# Mutating a nanobody against a Bacillota gamma-glutamylcyclotransferase family protein

Target, possibly one domain of the full protein: MKRYYIAYGSNLNVGQMRMRCPHATIFGTANLKGWELLFKGSKTGSYLTIEKSEDGTVPVVIWEVTAPDEAALDRYEGFPNFYYKRDIKLQYKGIRTGKRRTVTAFAYIMHEDR

Starting nanobody: EVQLVESGGGLVQAGDSLRLSCTASGRLSSSAYVAWFRQAPGKEREFVSVIYLLQNVKDYADSVRGRFSISADSAKNTVYLQMNSLKPEDTAVYYCAVTEGGPSFNARSASSYDHWGQGTQVTVSS

This is the structural model for those sequences.
Amino acid sequence: MKRYYIAYGSNLNVGQMRMRCPHATIFGTANLKGWELLFKGSKTGSYLTIEKSEDGTVPVVIWEVTAPDEAALDRYEGFPNFYYKRDIKLQYKGIRTGKRRTVTAFAYIMHEDR
Amino acid sequence: EVQLVESGGGLVQAGDSLRLSCTASGRLSSSAYVAWFRQAPGKEREFVSVIYLLQNVKDYADSVRGRFSISADSAKNTVYLQMNSLKPEDTAVYYCAVTEGGPSFNARSASSYDHWGQGTQVTVSS
């Protein structure tokens, strides 16, 4: 079953994403309003994540991913222990059409207790 | 292959300021992470600061937060570390490093970075 995936970090790099997820395709781009991009972590680490913020926005790429691609992403992101997944409804601009549409896509987000 | 060159190091007195520069030989990707690390004699290399270029998102080690500031000038392909209120404990060789990131990327870990400069010496006398 295919799903839509929100990339905001290293998976914005098309070459790296294609290596990790050979069947994934770019679906569109968006500005994720109401969220901010920041480094968070523990005493020993600092990791890029997103967090709700009324005035924030995060530029993202939306990928269409297959189930094997999602399984590979889960492994790379350390789901469910390190990052969790959250479905977010957002307006995107289609890569081919340039038209704005709404889609539900998931993002990996660092657990708050980290 | 990208090459990084640090500059701006030197001998200063406690309380002084210095600005370090890290210039890349090729254009840095807009999605690159550029970090400063430092290594004092007899100690392990430690994290100082990082900038994620795409969104200008930054992090700092607790020991420098409020005193050091990282910034970038994409036109000059250069990242800066402004070091204010310098202390003798800041004495070290300062290195810049770059990566495109990766799975579960830890920005504070030296092993996360692919390319490193040769370093510039900063010495802070009391």

The site on the target combines strand residues such as L37, F39, L48 and Y83, loops around Y8–N13 and K43–S46, and helical Y76 and E77. The nanobody, numbered sequentially, reaches it with all three CDRs. Every structure and binding effect here comes from prediction, and none has been measured.

## Y52F

The binder's Y52, in CDR2, lies against target L37, F39 and L48. Removing its hydroxyl is predicted to improve binding greatly, and this mutant becomes the current lead.

F52 trades L37 for G9, while binder S31, Y33 and Q55 gain hydrogen bonds to target N13, S10 and the Y8 backbone, respectively. A plain aromatic ring probably settles better on this hydrophobic patch, letting nearby residues engage.

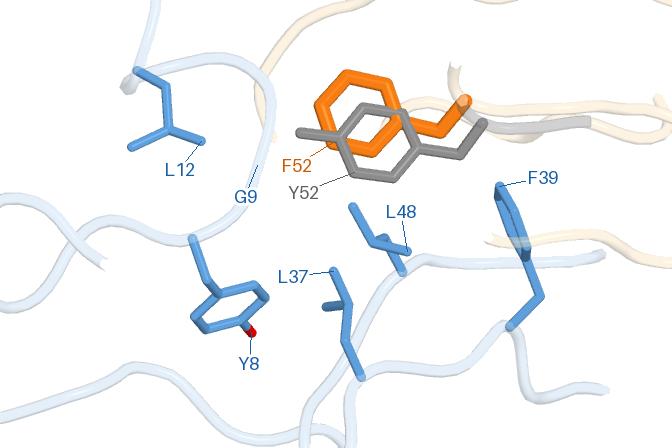
Y52F among target Y8, G9, L12, L37, F39 and L48, with the old side chain gray, the new one orange and target residues blue. Here and below, any dashes link polar atoms that lie close in one sampled model; some don't hold up in repeat predictions, and the text doesn't count them.

## N106L

In CDR3, N106 hydrogen-bonds to the backbone of target T44 and S46 and rests on G45 and Y47. The leucine mutant ranks worse than the current lead.

L106 keeps the packing, but its side chain cannot hydrogen-bond. This target loop likely needs a polar partner for its backbone.

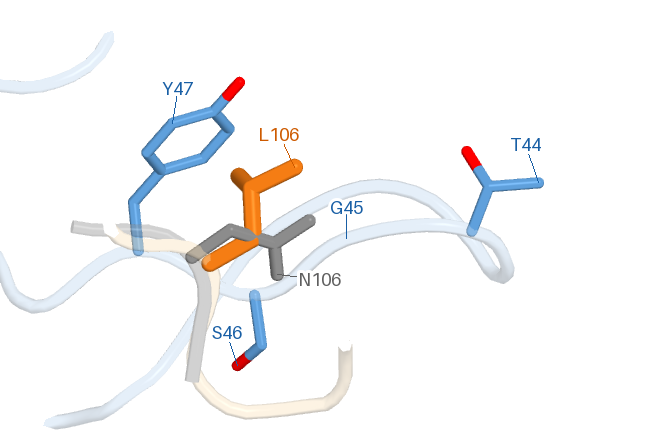
N106L beside target T44, G45, S46 and Y47.

## Q55L and A107Q

Binder Q55 bonds to the backbone of target Y8 and P59 and touches L12 and L37. Binder A107 sits on F39 and pairs backbones with S46. Together, the mutations are predicted to be very damaging.

No reliable pose emerges. Losing the amide at 55 or crowding position 107 could each be responsible.

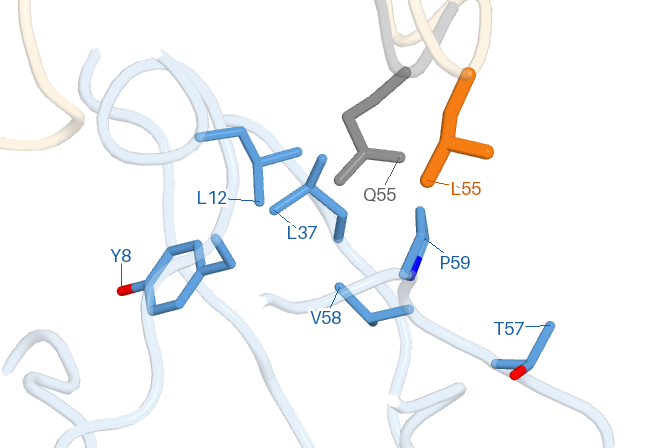
Q55L with target Y8, L12, L37, T57, V58 and P59.

## G101S and P103L

In CDR3, G101 grazes target S10 and R20, while P103 lies on R20 and Y76. This pair is expected to help, and both mutations enter the current lead.

L103 now packs among target Y8, L48, E77 and Y83, with its backbone bonded to E77 and Y83. The S101 backbone bonds to S10, and the G102 backbone to Y76. Replacing proline frees a backbone NH and supplies a longer hydrophobic side chain, a plausible explanation, though S101 may contribute too.

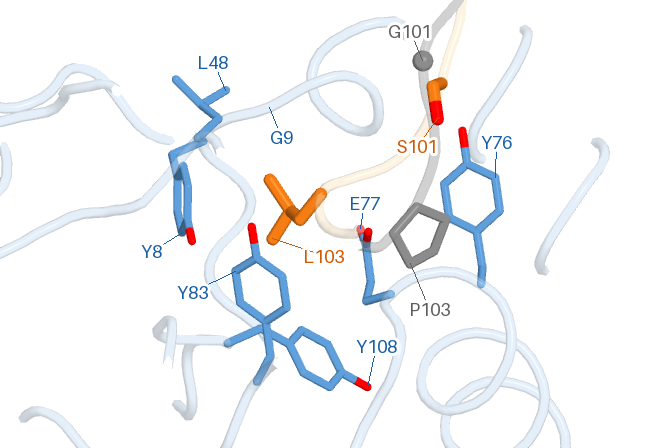
P103L and G101S, with the old binder overlaid on the new pose, near target Y8, G9, L48, Y76, E77, Y83 and Y108.

## S31T and L54V

S31, in CDR1, touches target S10 and hydrogen-bonds to N13 and Q16. L54, in CDR2, leans on target L12. The modelled interaction gets stronger, so the current lead takes both mutations.

T31 gives up those hydrogen bonds and packs on S10, L12 and N13, while V54 stays on L12. Compact branched side chains may fit this loop more snugly, but their contributions cannot be separated.

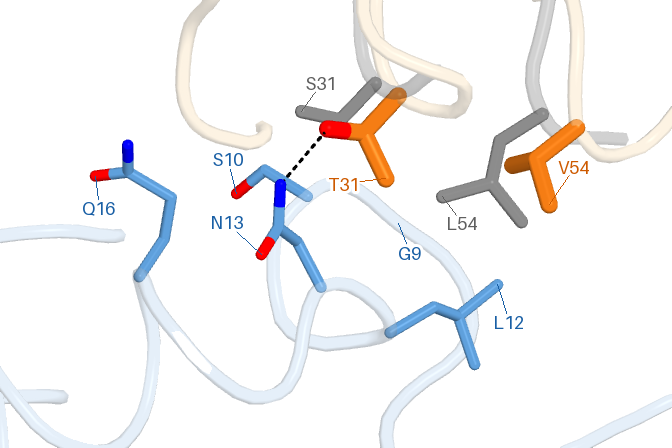
S31T and L54V around target G9, S10, L12, N13 and Q16.

## S29T and F52Y

Binder S29 hydrogen-bonds to target N13, and F52 rests on G9 and L48. This mutant is predicted to impair binding severely.

T29 has no lasting contact. Y52 actually adds hydrogen bonds to the G9 and S10 backbone, but these may not repay the cost of burying its hydroxyl. That fits the earlier Y52F result.

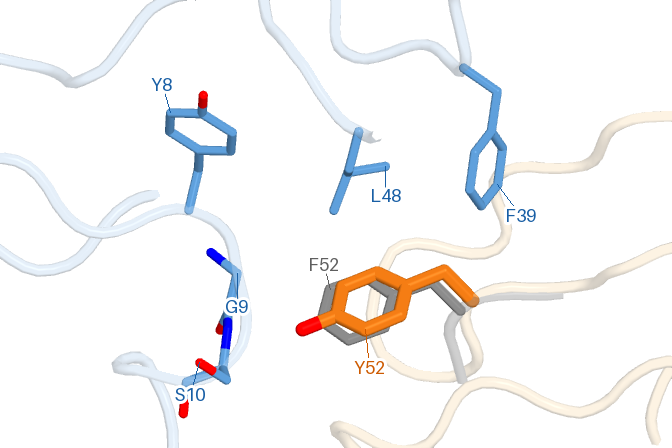
F52Y against target Y8, G9, S10, F39 and L48.

## S29P and K58H

Binder S29 bonds to target N13, while K58 only brushes F39. These mutations are predicted to be tolerated, with no clear gain, and the current lead stays.

P29 loses the bond and H58 remains peripheral. The bond from position 29 seems dispensable, which points to F52Y as the main problem in the previous mutant.

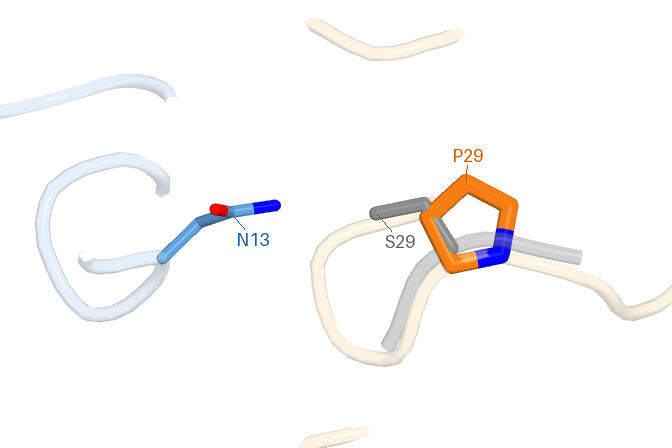
S29P near target N13.

## Q55S and N106P

Both binder amides grip target backbone, Q55 at Y8 and P59, and N106 at T44 and S46. The modelled interaction gets weaker with this pair.

S55 scarcely reaches Y8 and L37, and P106 keeps only Y47. Serine is probably too short and proline has no hydrogen-bond donor, so either could cause the decline.

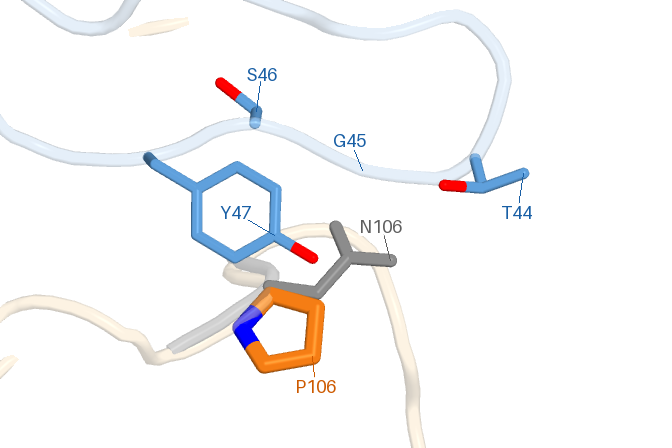
N106P next to target T44, G45, S46 and Y47.

## F52T and A107L

Binder F52 covers target G9 and L48, and A107 packs on F39 and S46. The mutant ranks far worse.

T52 touches F39 and L48 but misses G9, and binder T31 and V54 lose their contacts with S10 and L12. L107 keeps the backbone bond to S46 but packs only on F39. The missing ring, the added bulk, or both may shift the nanobody.

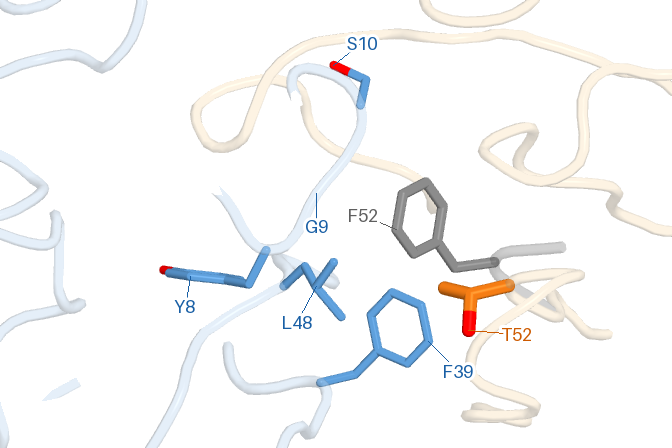
F52T with target Y8, G9, S10, F39 and L48.

## T31V and S104H

Binder T31 touches target S10, L12 and N13, while S104 sits against F82 and Y83. Predicted binding is about unchanged, and neither mutation is kept.

V31 loses L12, whereas H104 extends its contacts to Y47, E77 and G78. Position 104 appears to have room for a ring, although a gain there could be masking a loss at 31.

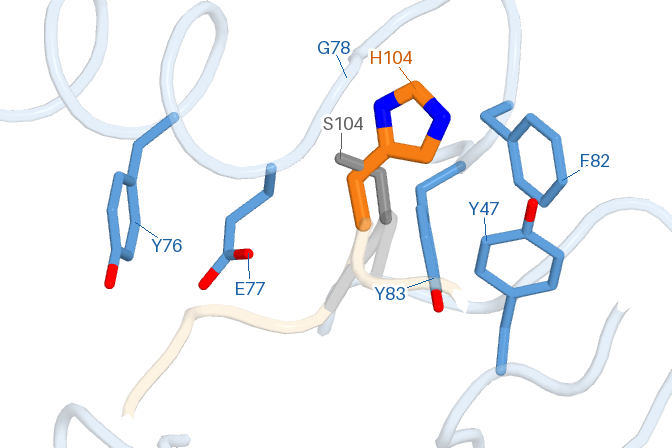
S104H among target Y47, Y76, E77, G78, F82 and Y83.

## L103F and S104W

Binder L103 nestles among target Y8, L48, E77 and Y83, with S104 next door on F82 and Y83. Enlarging both is expected to hurt.

F103 moves out to R20 and Y76, losing the backbone bonds to E77 and Y83. W104 makes broad contacts and bonds to the Y76 backbone, but this apparently does not compensate. The paired rings may be too bulky to let CDR3 seat as before.

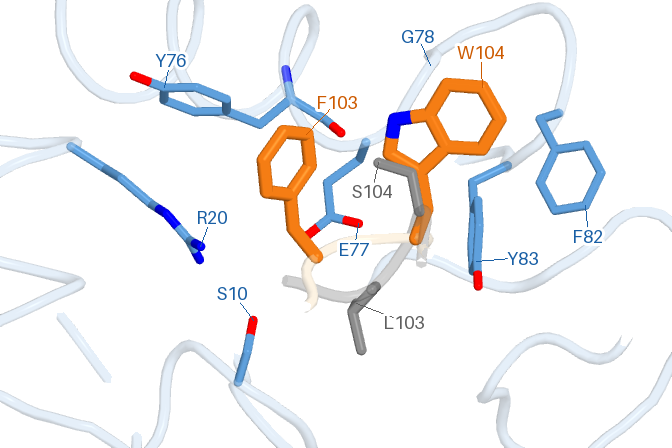
L103F and S104W, with the old binder overlaid on the new pose, near target S10, R20, Y76, E77, G78, F82 and Y83.

## E100L

In the current lead, E100 of CDR3 makes only a glancing contact with target N13. Leucine here is predicted to be damaging.

L100 finds no consistent partner. So small a contact change does not explain the result, though glutamate might support the CDR3 conformation or suit the polar surroundings.

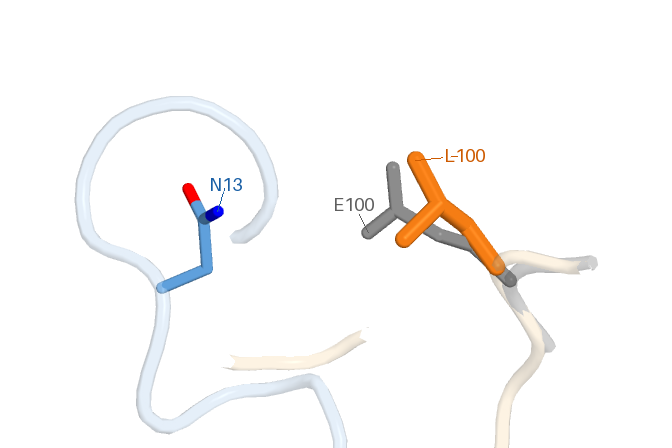
E100L near target N13.

## Q55V and L103I

Binder Q55 bonds to the Y8 and P59 backbone, and L103 packs on target Y8, L48, E77 and Y83. The modelled interaction gets much weaker.

I103 preserves leucine's contacts. V55 touches L37 and P59 without hydrogen-bonding, and binder T31 and V54 slip off S10 and L12. Q55V is the likelier cause, although it is not isolated.

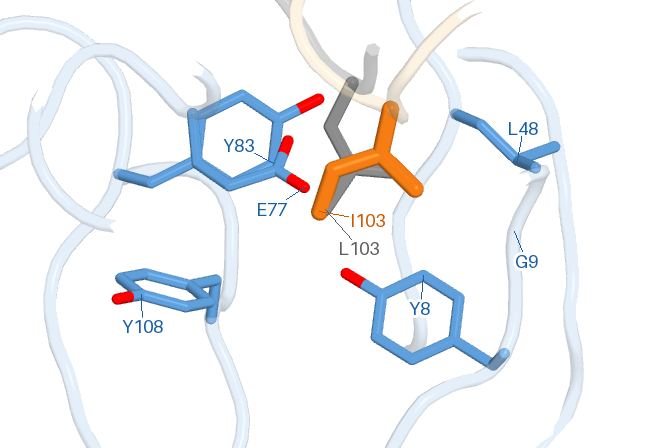
L103I among target Y8, G9, L48, E77, Y83 and Y108.

## F52L and F105I

Binder F52 lies on target G9 and L48, while F105 just skims S46 and Y47. This mutant ranks worse.

I105 is equally marginal, but L52 retains only L48. Hydrophobicity alone seems insufficient at 52, where a flat ring may be needed to reach G9. An effect of I105 on loop shape remains possible.

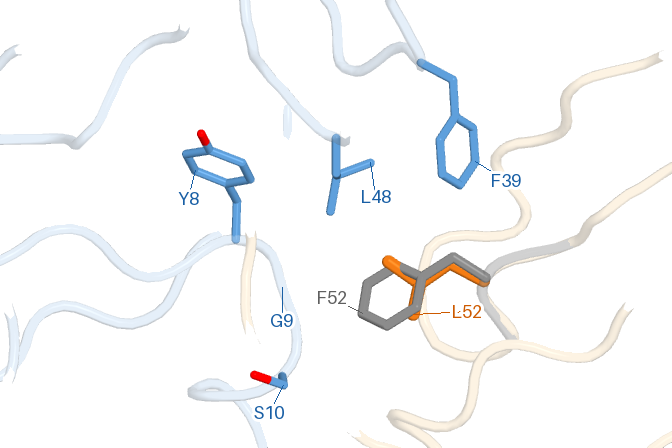
F52L beside target Y8, G9, S10, F39 and L48.

## Y33R and S104D

Y33, in CDR1, packs on target F39, and binder S104 on F82 and Y83. Introducing these charges is expected to hurt badly.

R33 shifts to hydrophobic L48, and D104 leaves the aromatic residues for acidic E77. Burying arginine and bringing like charges together are both plausible penalties.

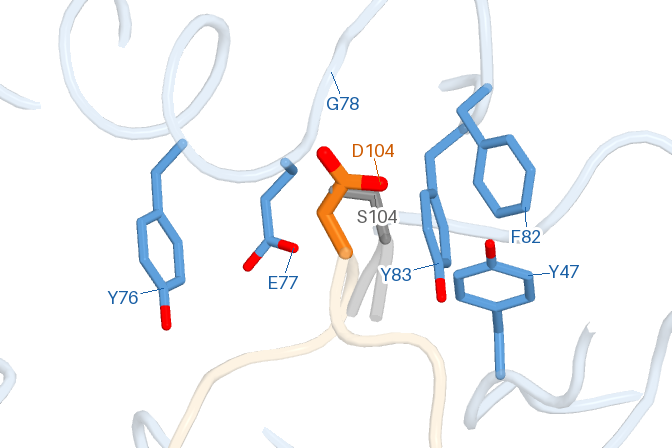
S104D with target Y47, Y76, E77, G78, F82 and Y83.

## Q55N and N106S

Binder Q55 reaches the backbone of target Y8 and P59, and N106 that of T44 and S46. Shortening both is predicted to impair binding sharply.

N55 only packs on L37, while S106 keeps the bond to S46 but loses T44. Both remain polar, which suggests that reach matters as well as chemistry.

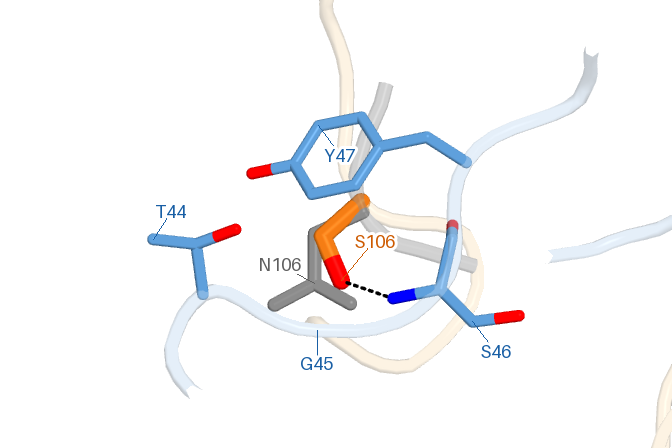
N106S alongside target T44, G45, S46 and Y47.

## V50A and R108H

Binder V50 touches target F39, and R108 lies along G45 and S46. The mutant ranks about level with the current lead and is not adopted.

A50 loses its contact and H108 keeps only S46, while binder Y33 picks up L48. Neither original side chain appears essential.

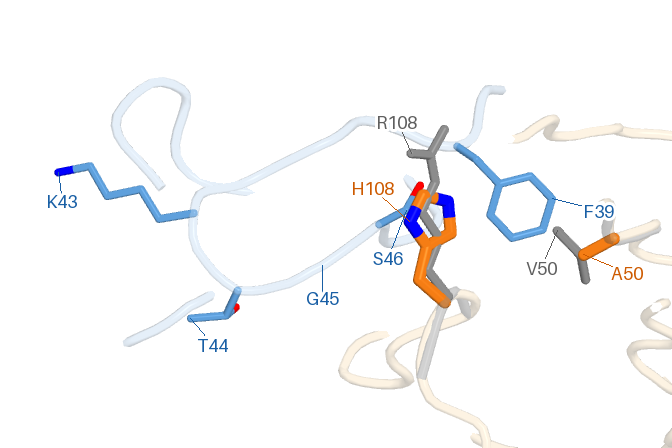
R108H and V50A near target F39, K43, T44, G45 and S46.

## The best design and what this target wants

The best design carries S31T, Y52F, L54V, G101S and P103L. It ranks far better than the starting nanobody and has a confidently predicted interface.

Its sequence: EVQLVESGGGLVQAGDSLRLSCTASGRLSSTAYVAWFRQAPGKEREFVSVIFLVQNVKDYADSVRGRFSISADSAKNTVYLQMNSLKPEDTAVYYCAVTESGLSFNARSASSYDHWGQGTQVTVSS

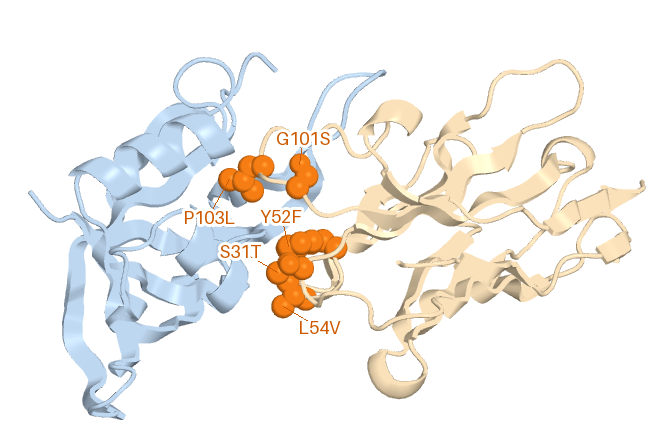
The whole final complex, with the target pale blue, the binder pale orange and side chains that differ from the start as orange spheres.

The predictions favor hydrophobic packing held in place by hydrogen bonds to the target's backbone. The clearest preference is for phenylalanine at binder position 52, against target G9 and L48. Leucine at 103 suits the pocket formed by target Y8, L48, E77 and Y83. Compact T31 and V54 fit the target's S10–N13 loop, while binder Y33, V57, D59 and a small A107 surround target F39.

The favored polar anchors are the binder's Q55, reaching the Y8 and P59 backbone, and N106, reaching that of T44 and S46. E100 is also worth keeping despite its minimal contact. Binder positions 29, 50, 58 and 108 look more forgiving.

The predictions argue against a hydroxyl or a smaller side chain at 52, and against shortening or removing either anchoring amide. Bulk at 107, large aromatics at both 103 and 104, arginine at 33 and an acid near target E77 also look unfavorable, though that evidence comes from paired mutations.